The target is lactoylglutathione lyase (LglU) from Euryarchaeota.

Target sequence: MKVKYVTIIVDDMDKSAEFYTKVLGFEVEEVFDLPGGKIVLLGNGNETGFELIQNSTFKTGFYSVGLDVEDIHEELENFRKNNVEIAMEATRISVGMMARVIDPNGVNIVLIQHDEKE

Starting minibinder sequence: GLLGLLEGFIKEAEELKTAARKYDKNDKEYKNFVNFVNIMVQDVKDKVKELGKDSKEAQAKLRDFIADAIEDILQALENLKQ

Predicted starting complex, target first:
Amino acid sequence: MKVKYVTIIVDDMDKSAEFYTKVLGFEVEEVFDLPGGKIVLLGNGNETGFELIQNSTFKTGFYSVGLDVEDIHEELENFRKNNVEIAMEATRISVGMMARVIDPNGVNIVLIQHDEKE
Amino acid sequence: GLLGLLEGFIKEAEELKTAARKYDKNDKEYKNFVNFVNIMVQDVKDKVKELGKDSKEAQAKLRDFIADAIEDILQALENLKQ
């Protein structure tokens, strides 16, 4: 499994994206422009990047760690054996399966298994 | 109350379905996203039933659950581009 994105909730996307690009040296990979706010994906050529989300229903700050996994059902079975809180069971998304579990500190851990390309 | 929070979430979920249309690569991926959002809406409806009586504590729990559901929808949406 690989760490893919660290998700941070922001209140001012222009200010936050400027910090991650101009101060930290990341680059915008994708932008999603939504009625209530934006999603900005940031990377720097490495495997792990940042996901900035602006939405008024969220408290600002660190929200989650996103993990790419090869077999989400196998991971969830192991998590059940270890009494991990499963907040969302594996569910079909556009390009794969997604689940969410809670770590011992209350941190959201988002698991994504991507469909294989044909 | 609980029903007002639910109604607000349903409205935002519909707005997210509409907004996601401009990022879909094909009808299959969009249909999968729409179905995922519908599952999240049903999960919130089920949470409202589980909470039962409308109280300040129940409302706080529902707000947290809705926030997580919205985040799950946003995570699913950003994967439309991947």
């Amino acid at each position: 499994m690989k760490v893919k994105y660290v998700t941070i909730i922001v209140d001012d996307m222009d200010k936050s994206a400027e910090f991650y690009t101009k101060v930290l040296g990341f680059e915008v990979e994708e932008v999603f422009d939504l009625p209530g706010g934006k999603i900005v994906l940031l990377g720097n050529g490495n495997e792990t990047g940042f996901e900035l989300i602006q939405n008024s229903t969220f408290k600002t700050g660190f929200y989650s760690v996103g993990l790419d996994v090869e077999d989400i059902h196998e991971e969830l079975e192991n998590f059940r054996k270890n009494n991990v809180e499963i907040a969302m069971e594996a569910t079909r998304i556009s390009v794969g399966m997604m689940a969410r579990v809670i770590d011992p500190n209350g941190v959201n851990i988002v698991l994504i298994q991507h469909d294989e390309k044909e | 109350g609980l029903l007002g929070l639910l109604e607000g979430f349903i409205k935002e979920a519909e707005e997210l379905k509409t907004a996601a249309r401009k990022y879909d690569k094909n009808d299959k991926e969009y249909k999968n996203f729409v179905n995922f959002v519908n599952i999240m809406v049903q999960d919130v409806k089920d949470k409202v039933k589980e909470l039962g009586k409308d109280s300040k504590e129940a409302q706080a729990k529902l707000r947290d659950f809705i926030a997580d559901a919205i985040e799950d929808i946003l995570q699913a949406l950003e994967n439309l581009k991947q």

All structures and binding effects here are computed estimates, which only experiments could confirm.

Q: The binder's Glu12 grazes target Asn55, while its Phe36, on helix 2, nestles among target Met88, Thr91, Ile93 and Met98. Does Glu12→Asn/Phe36→Ser make it a weaker binder?

A: Yes, a far weaker one in the prediction, with no reliable bound position. Losing a ring from that largely hydrophobic patch is the likely cause, though the two changes are not separated.

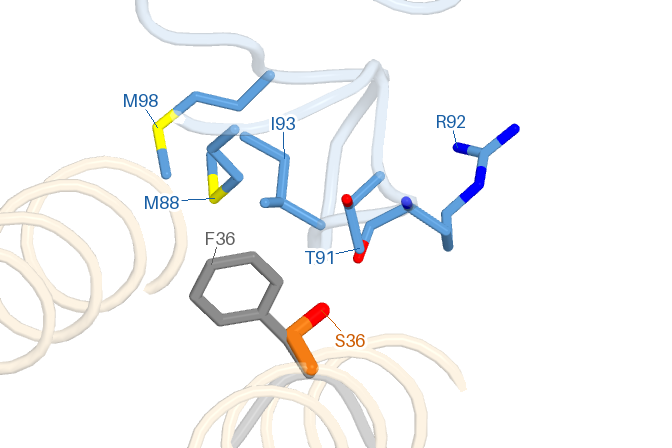
Phe36→Ser overlaid on the earlier pose near target Met88, Thr91, Ile93 and Met98, with the old side chain gray, the new one orange and target residues blue. Throughout, dashed lines are the polar contacts of just the one model drawn; the description keeps to bonds found in a majority of the models.

Q: Binder Ala19 rests against target Pro35, and binder Glu29 touches target Val95 while its backbone hydrogen-bonds to Ser94. Does the Ala19→Leu/Glu29→Thr variant lose affinity?

A: Yes, predicted affinity falls sharply, and no convincing complex forms. Threonine's branched side chain may suit helix 2 poorly, but there are no contacts to check that against.

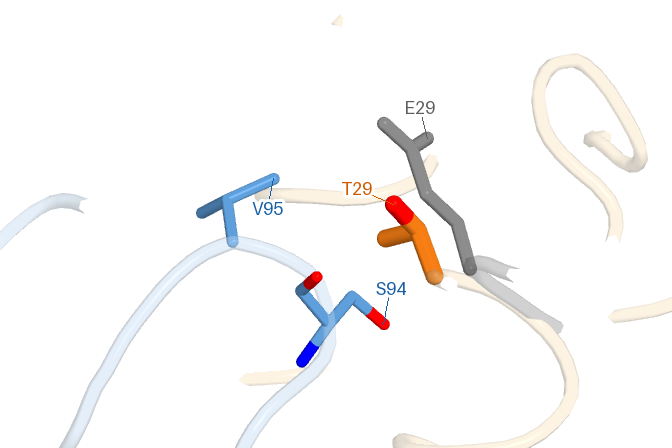
Glu29→Thr overlaid on the earlier pose beside target Ser94 and Val95.

Q: Binder Glu15 also leans on target Pro35. Would Glu15→Asp/Glu29→Leu, which shortens it and replaces the glutamate beside target Ser94 and Val95, disrupt binding?

A: Yes, modelled binding is badly disrupted, leaving the binder's placement uncertain. Aspartate is a poorer helix former than glutamate, though either change could be responsible.

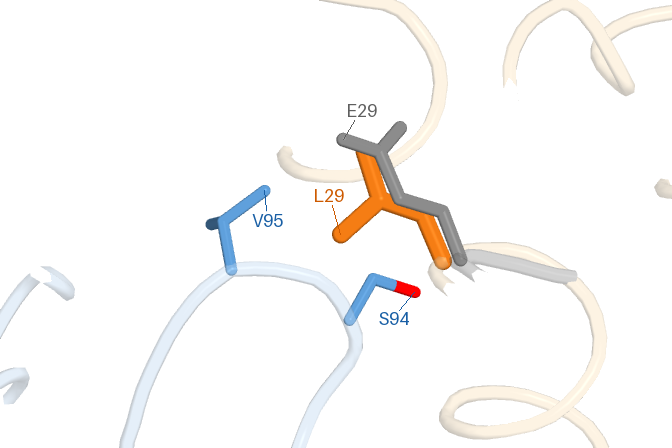
Glu29→Leu overlaid on the earlier pose beside target Ser94 and Val95.

Q: On the binder's helix 3, Asp72 touches target Met88 and forms a salt bridge with target Arg100. Will Asp72→Glu let the binder engage more strongly?

A: No, it is predicted to engage far less strongly, with no dependable pose. The charge is unchanged, so the extra methylene probably puts the carboxylate where it fits poorly.

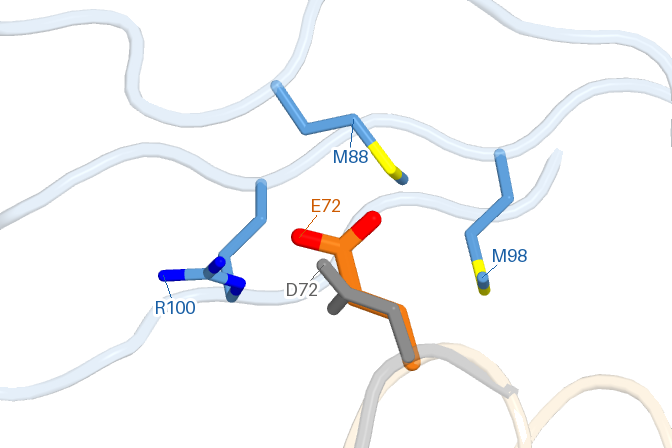
Asp72→Glu overlaid on the earlier pose near target Met88, Met98 and Arg100.

Q: Binder Tyr23 lies against target Phe32 and hydrogen-bonds to the backbone of target Asp33. Does Tyr23→Asn/Asp72→Tyr, which also replaces the partner of target Arg100, make a weaker binder?

A: Yes, a weaker one is predicted, and it sits differently. Binder Asn23 has no lasting contact, while Tyr72 meets target Phe32, Ile39 and Glu51, hydrogen-bonding to the last. The shift suggests that one or both original residues help position the binder.

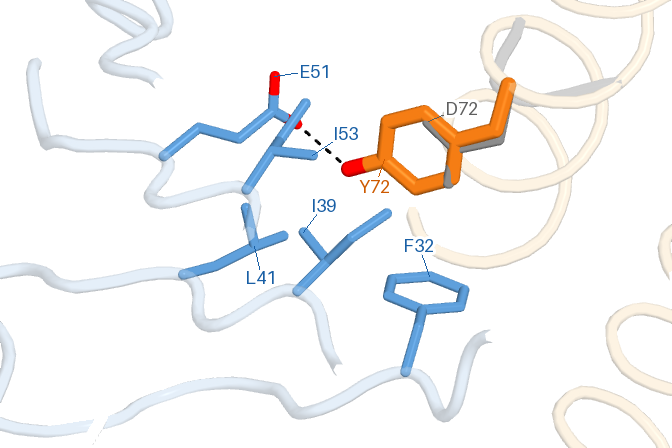
Asp72→Tyr near target Phe32, Ile39 and Glu51, with the old binder overlaid on the new pose.

Q: Binder Glu29 borders target Ser94 and Val95, and binder Phe36 covers the patch around target Ile93. Does the Glu29→Lys/Phe36→Val variant lose affinity?

A: Yes, the computed loss is large, and no clear binding mode emerges. Valine may be too small for the patch, although the charge reversal could also matter. The starting design remains the current lead.

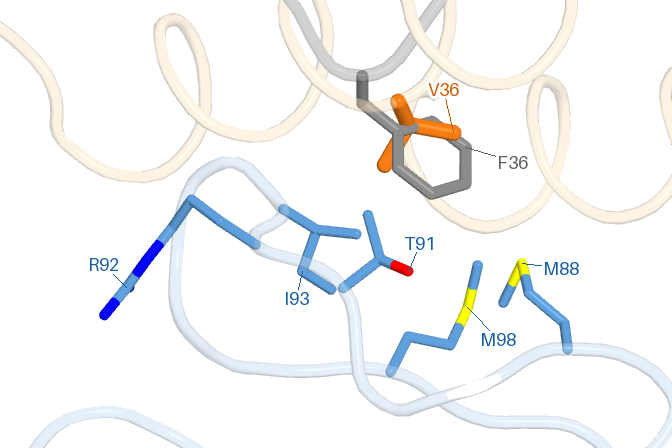
Phe36→Val overlaid on the earlier pose near target Met88, Thr91, Ile93 and Met98.

Q: Binder Glu78 touches target Phe32 and sits close to another negative charge, target Glu51. Would Glu78→Ala disrupt binding?

A: No, it enhances predicted binding and becomes the current lead. Ala78 contacts target Ile39. Elsewhere, binder Glu71 no longer crowds target Glu51, and binder Ile70 loses touch with target Phe58. Relief of repulsion between acids is the likely benefit.

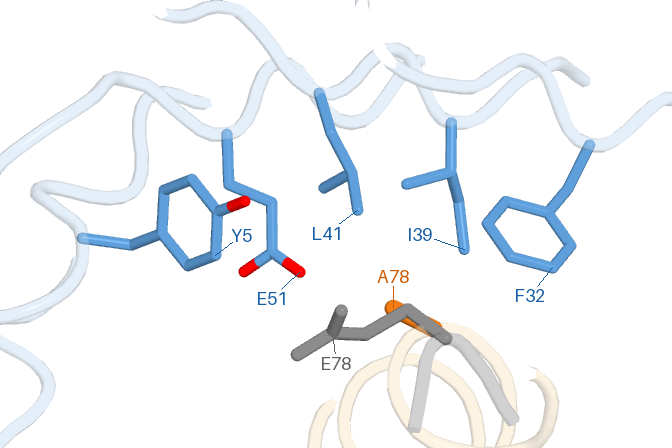
Glu78→Ala among target Phe32, Ile39, Leu41 and Glu51.

Q: Binder Ala19 meets target Pro35, and binder Glu29 touches target Ser94, bonding to it through the backbone. Will Ala19→Phe/Glu29→Ser let the binder engage more strongly?

A: No, about as strongly in the model, so the current lead stays. Phe19 spans target Asp33, Leu34 and Pro35, and Ser29 adds a hydrogen bond to target Ser94. Contacts lost with target Ile39 and Glu30 may offset these gains.

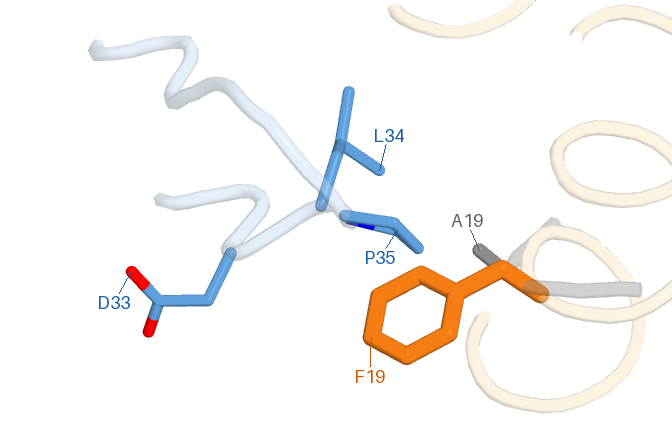
Ala19→Phe beside target Asp33, Leu34 and Pro35.

Q: In the current lead, Glu12 has no persistent target contact, and Leu80, just past helix 3, only brushes target Ser94 and Val95. Does Glu12→Tyr/Leu80→Ser make a weaker binder?

A: Not weaker; it is predicted to be stronger, in fact, and both changes are kept. Tyr12 lies against target Pro35 and hydrogen-bonds to its backbone, while Ser80 stays peripheral. Binder Asp24 also gains a hydrogen bond to target Ser94. The benefit could come from the new contacts, from shedding an underused hydrophobic side chain, or both.

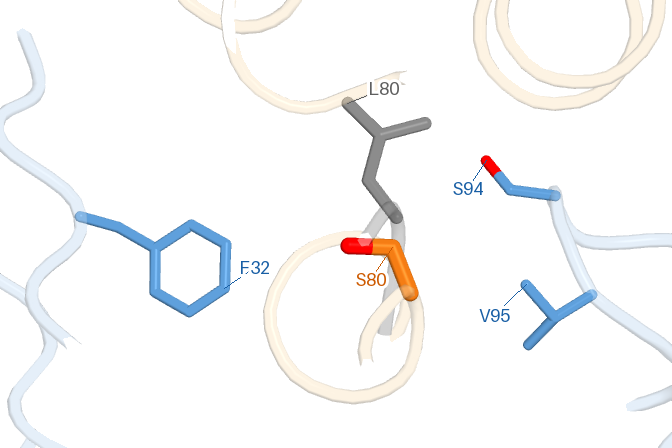
Leu80→Ser near target Phe32, Ser94 and Val95.

Q: Binder Glu15 touches target Pro35, and binder Asp68 rests against target Arg100. Does the Glu15→Val/Asp68→Ala variant lose affinity?

A: No, computed affinity is preserved, and the current lead stands. Val15 keeps the proline contact, while Ala68 only skims target Phe58 and Arg100. Neither acid seems essential, though new contacts elsewhere, including binder Leu16 with target Leu34, may compensate.

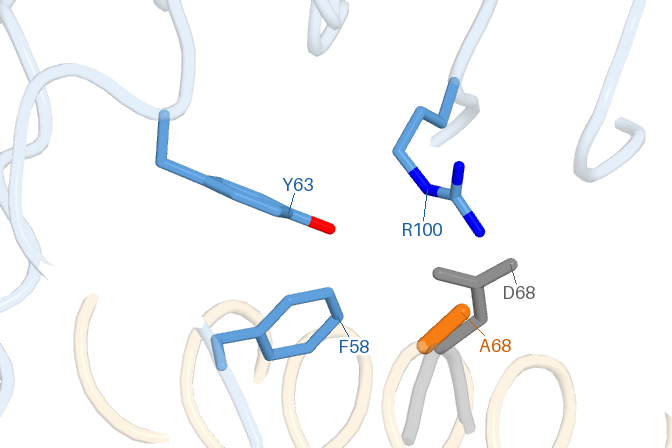
Asp68→Ala near target Phe58, Tyr63 and Arg100.

Q: Would Asp68→Trp, putting a bulky ring in that same spot beside target Arg100, disrupt binding?

A: No, predicted binding looks undisturbed, and the change is not carried forward. Trp68 reaches target Phe58, Tyr63, Arg100 and Asn108, yet the broader contact brings no clear gain. With alanine also tolerated, this position appears permissive.

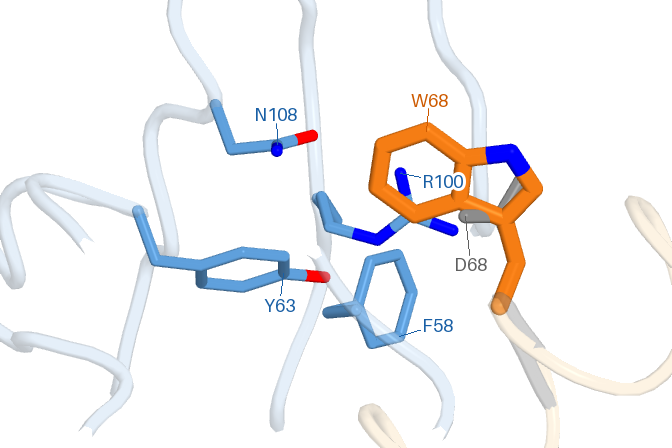
Asp68→Trp among target Phe58, Tyr63, Arg100 and Asn108.

Q: Binder Asn32 contacts target Arg92, and binder Ala78 contacts target Ile39. Will Asn32→Tyr/Ala78→Val let the binder engage more strongly?

A: No, modelled strength is about the same, so neither change is kept. Tyr32 extends along target Arg92, Ile93 and Ser94, and Val78 meets target Phe32, Ile39, Leu41 and Glu51. Hydrogen bonds are both gained and lost elsewhere, perhaps making this an even trade.

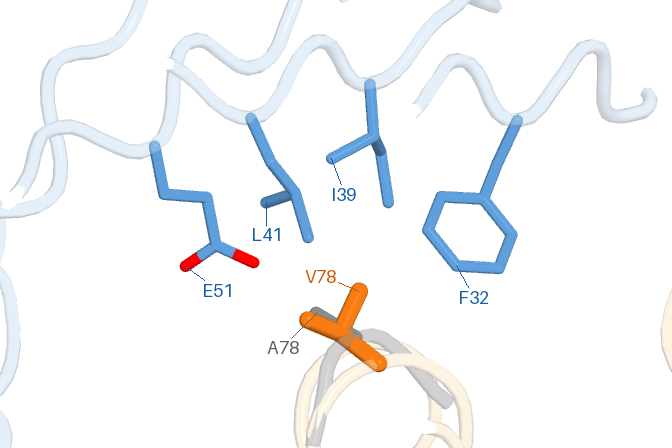
Ala78→Val among target Phe32, Ile39, Leu41 and Glu51.

Q: Asp24, in a binder loop, hydrogen-bonds to target Ser94, and binder Leu77 sits against target Phe32 and Leu34. Does Asp24→Ile/Leu77→Ile make a weaker binder?

A: Not weaker; the prediction is stronger binding, making this the current lead. Ile24 rests on target Ser94 without the hydrogen bond, Ile77 keeps the same partners, and binder Tyr23 now reaches target Leu34. A snugger nonpolar fit is plausible, but neither change can be credited alone.

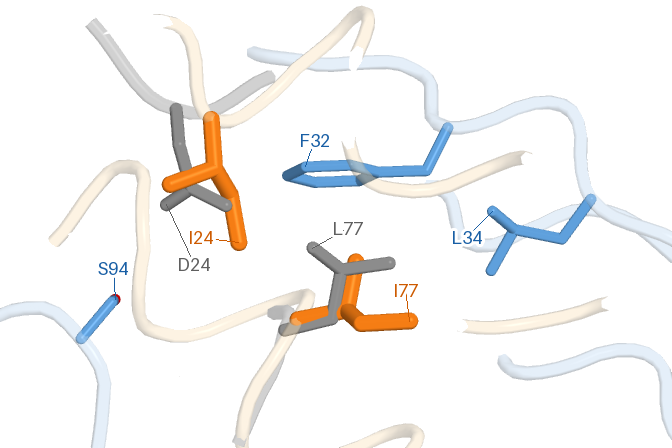
Leu77→Ile and Asp24→Ile with target Phe32, Leu34 and Ser94.

Q: Binder Leu16 makes only glancing contact with target Leu34 and Pro35, and binder Ile24 rests on target Ser94. Does the Leu16→Ala/Ile24→Thr variant lose affinity?

A: Yes, predicted affinity drops, and the variant is set aside. Both smaller residues hardly reach the target, and binder Tyr12 loses its hydrogen bond to target Pro35. Trimming hydrophobic bulk may loosen this edge of the interface.

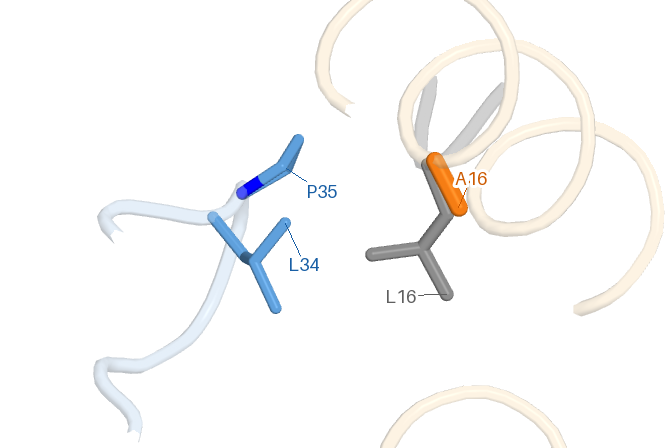
Leu16→Ala beside target Leu34 and Pro35.

Q: Binder Lys22 just reaches target Asp33, while binder Phe36 still covers target Met88, Thr91, Ile93 and Met98. Would Lys22→His/Phe36→Arg disrupt binding?

A: Yes, computed binding is severely disrupted, so the current lead holds. His22 makes no stable contact, and Arg36 retains only target Thr91. A charged group probably suits this greasy patch poorly, and the result echoes the other variants that remove the ring.

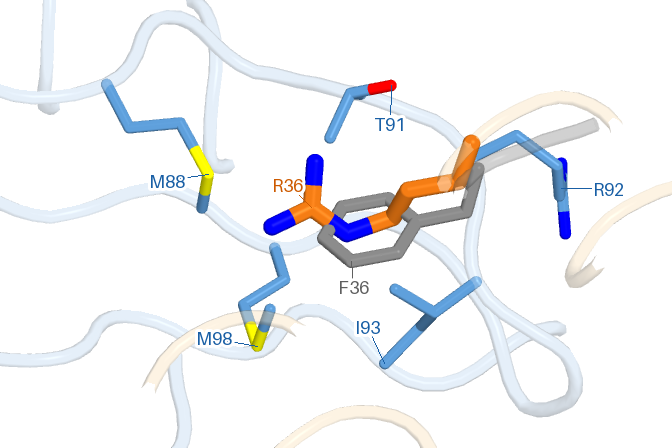
Phe36→Arg near target Met88, Thr91, Ile93 and Met98.

Q: Binder Glu71 lies against target Phe58 and Tyr63, and binder Lys81 against target Glu30 and Phe32. Will Glu71→Phe/Lys81→Leu let the binder engage more strongly?

A: Yes, more strongly by prediction, and this becomes the current lead. Phe71 contacts target Ile53, Phe58, Tyr63, Ser64, Arg100 and Val110, while Leu81 keeps the lysine's neighbors. A ring likely suits this largely aromatic and aliphatic pocket better than an acid, though the leucine may contribute too.

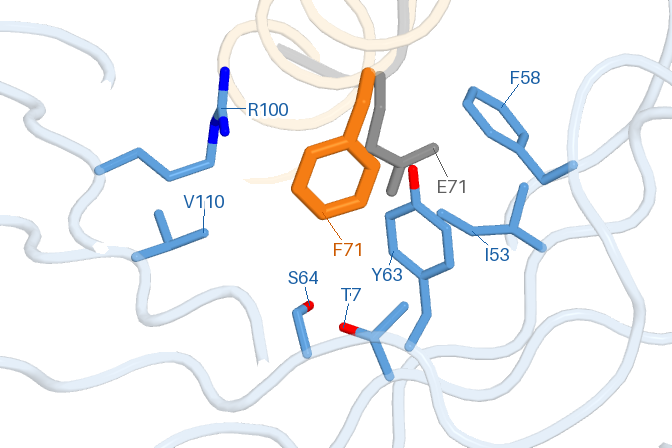
Glu71→Phe among target Ile53, Phe58, Tyr63, Ser64, Arg100 and Val110.

Q: Binder Tyr12 now hydrogen-bonds to target Asn55 as well as the Pro35 backbone, and binder Ile70 touches target Phe58. Does Tyr12→Gln/Ile70→Met make a weaker binder?

A: Not weaker, just equivalent in the model, so the current lead is unchanged. Gln12 has no consistent contact, and Met70 stays on target Phe58. The tyrosine's bonds may matter less than they appear to, or the methionine may compensate.

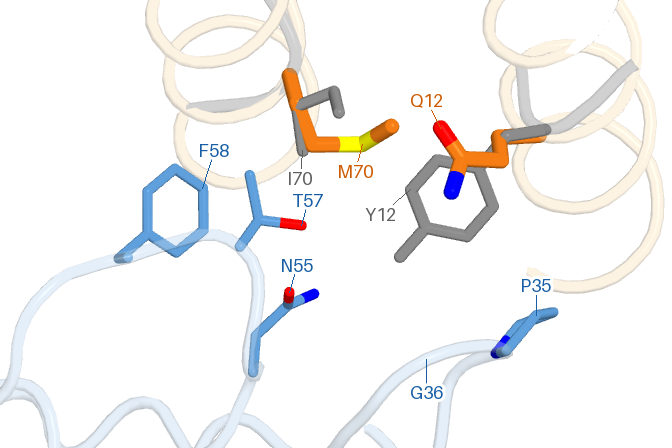
Tyr12→Gln and Ile70→Met with target Pro35, Asn55 and Phe58.

Q: Binder Asn32 touches target Arg92 and hydrogen-bonds to the Ser94 backbone, while binder Leu74 meets target Ile39 and Phe58. Does the Asn32→Leu/Leu74→Met variant lose affinity?

A: No, expected affinity is preserved, but neither change is adopted. Leu32 keeps its neighbors without the hydrogen bond, and Met74 additionally reaches target Ile53 and Asn55. Contacts lost at binder Tyr23, Ile24 and Glu29 may balance the gains.

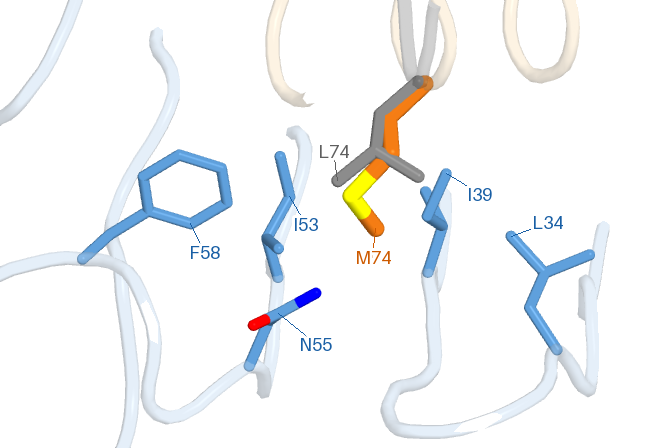
Leu74→Met among target Ile39, Ile53, Asn55 and Phe58.

The best design overall carries Glu12→Tyr/Asp24→Ile/Glu71→Phe/Leu77→Ile/Glu78→Ala/Leu80→Ser/Lys81→Leu. It is predicted to bind far better than the start, through a confidently modelled interface.

Final sequence: GLLGLLEGFIKYAEELKTAARKYIKNDKEYKNFVNFVNIMVQDVKDKVKELGKDSKEAQAKLRDFIADAIFDILQAIANSLQ

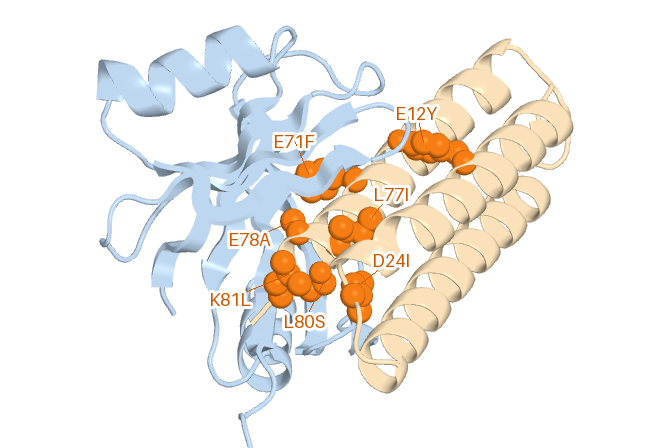
The final complex, with the target pale blue, the binder pale orange and side chains that differ from the start as orange spheres.

The predictions favor a binder with two aromatic anchors: Phe36 on the target's Met88, Ile93 and Met98 patch, and Phe71 beside target Phe58 and Tyr63. They also favor the short acid Asp72 opposite target Arg100, and a small nonpolar residue at binder position 78 near target Ile39 and Glu51. Around these, the binder's Tyr23, Ile77 and Leu81 cover target Phe32, and its Ile24 rests on target Ser94. Binder positions 32, 68, 70 and 74 accept the alternatives tried, without clear benefit from extra contacts.

The predictions argue against lengthening binder Asp72 or placing an acid at position 78. Judging from paired changes, they also disfavor small or charged residues at binder position 36, and trimming Leu16 and Ile24 together. Binder position 29 calls for caution, since only the serine variant holds level with glutamate.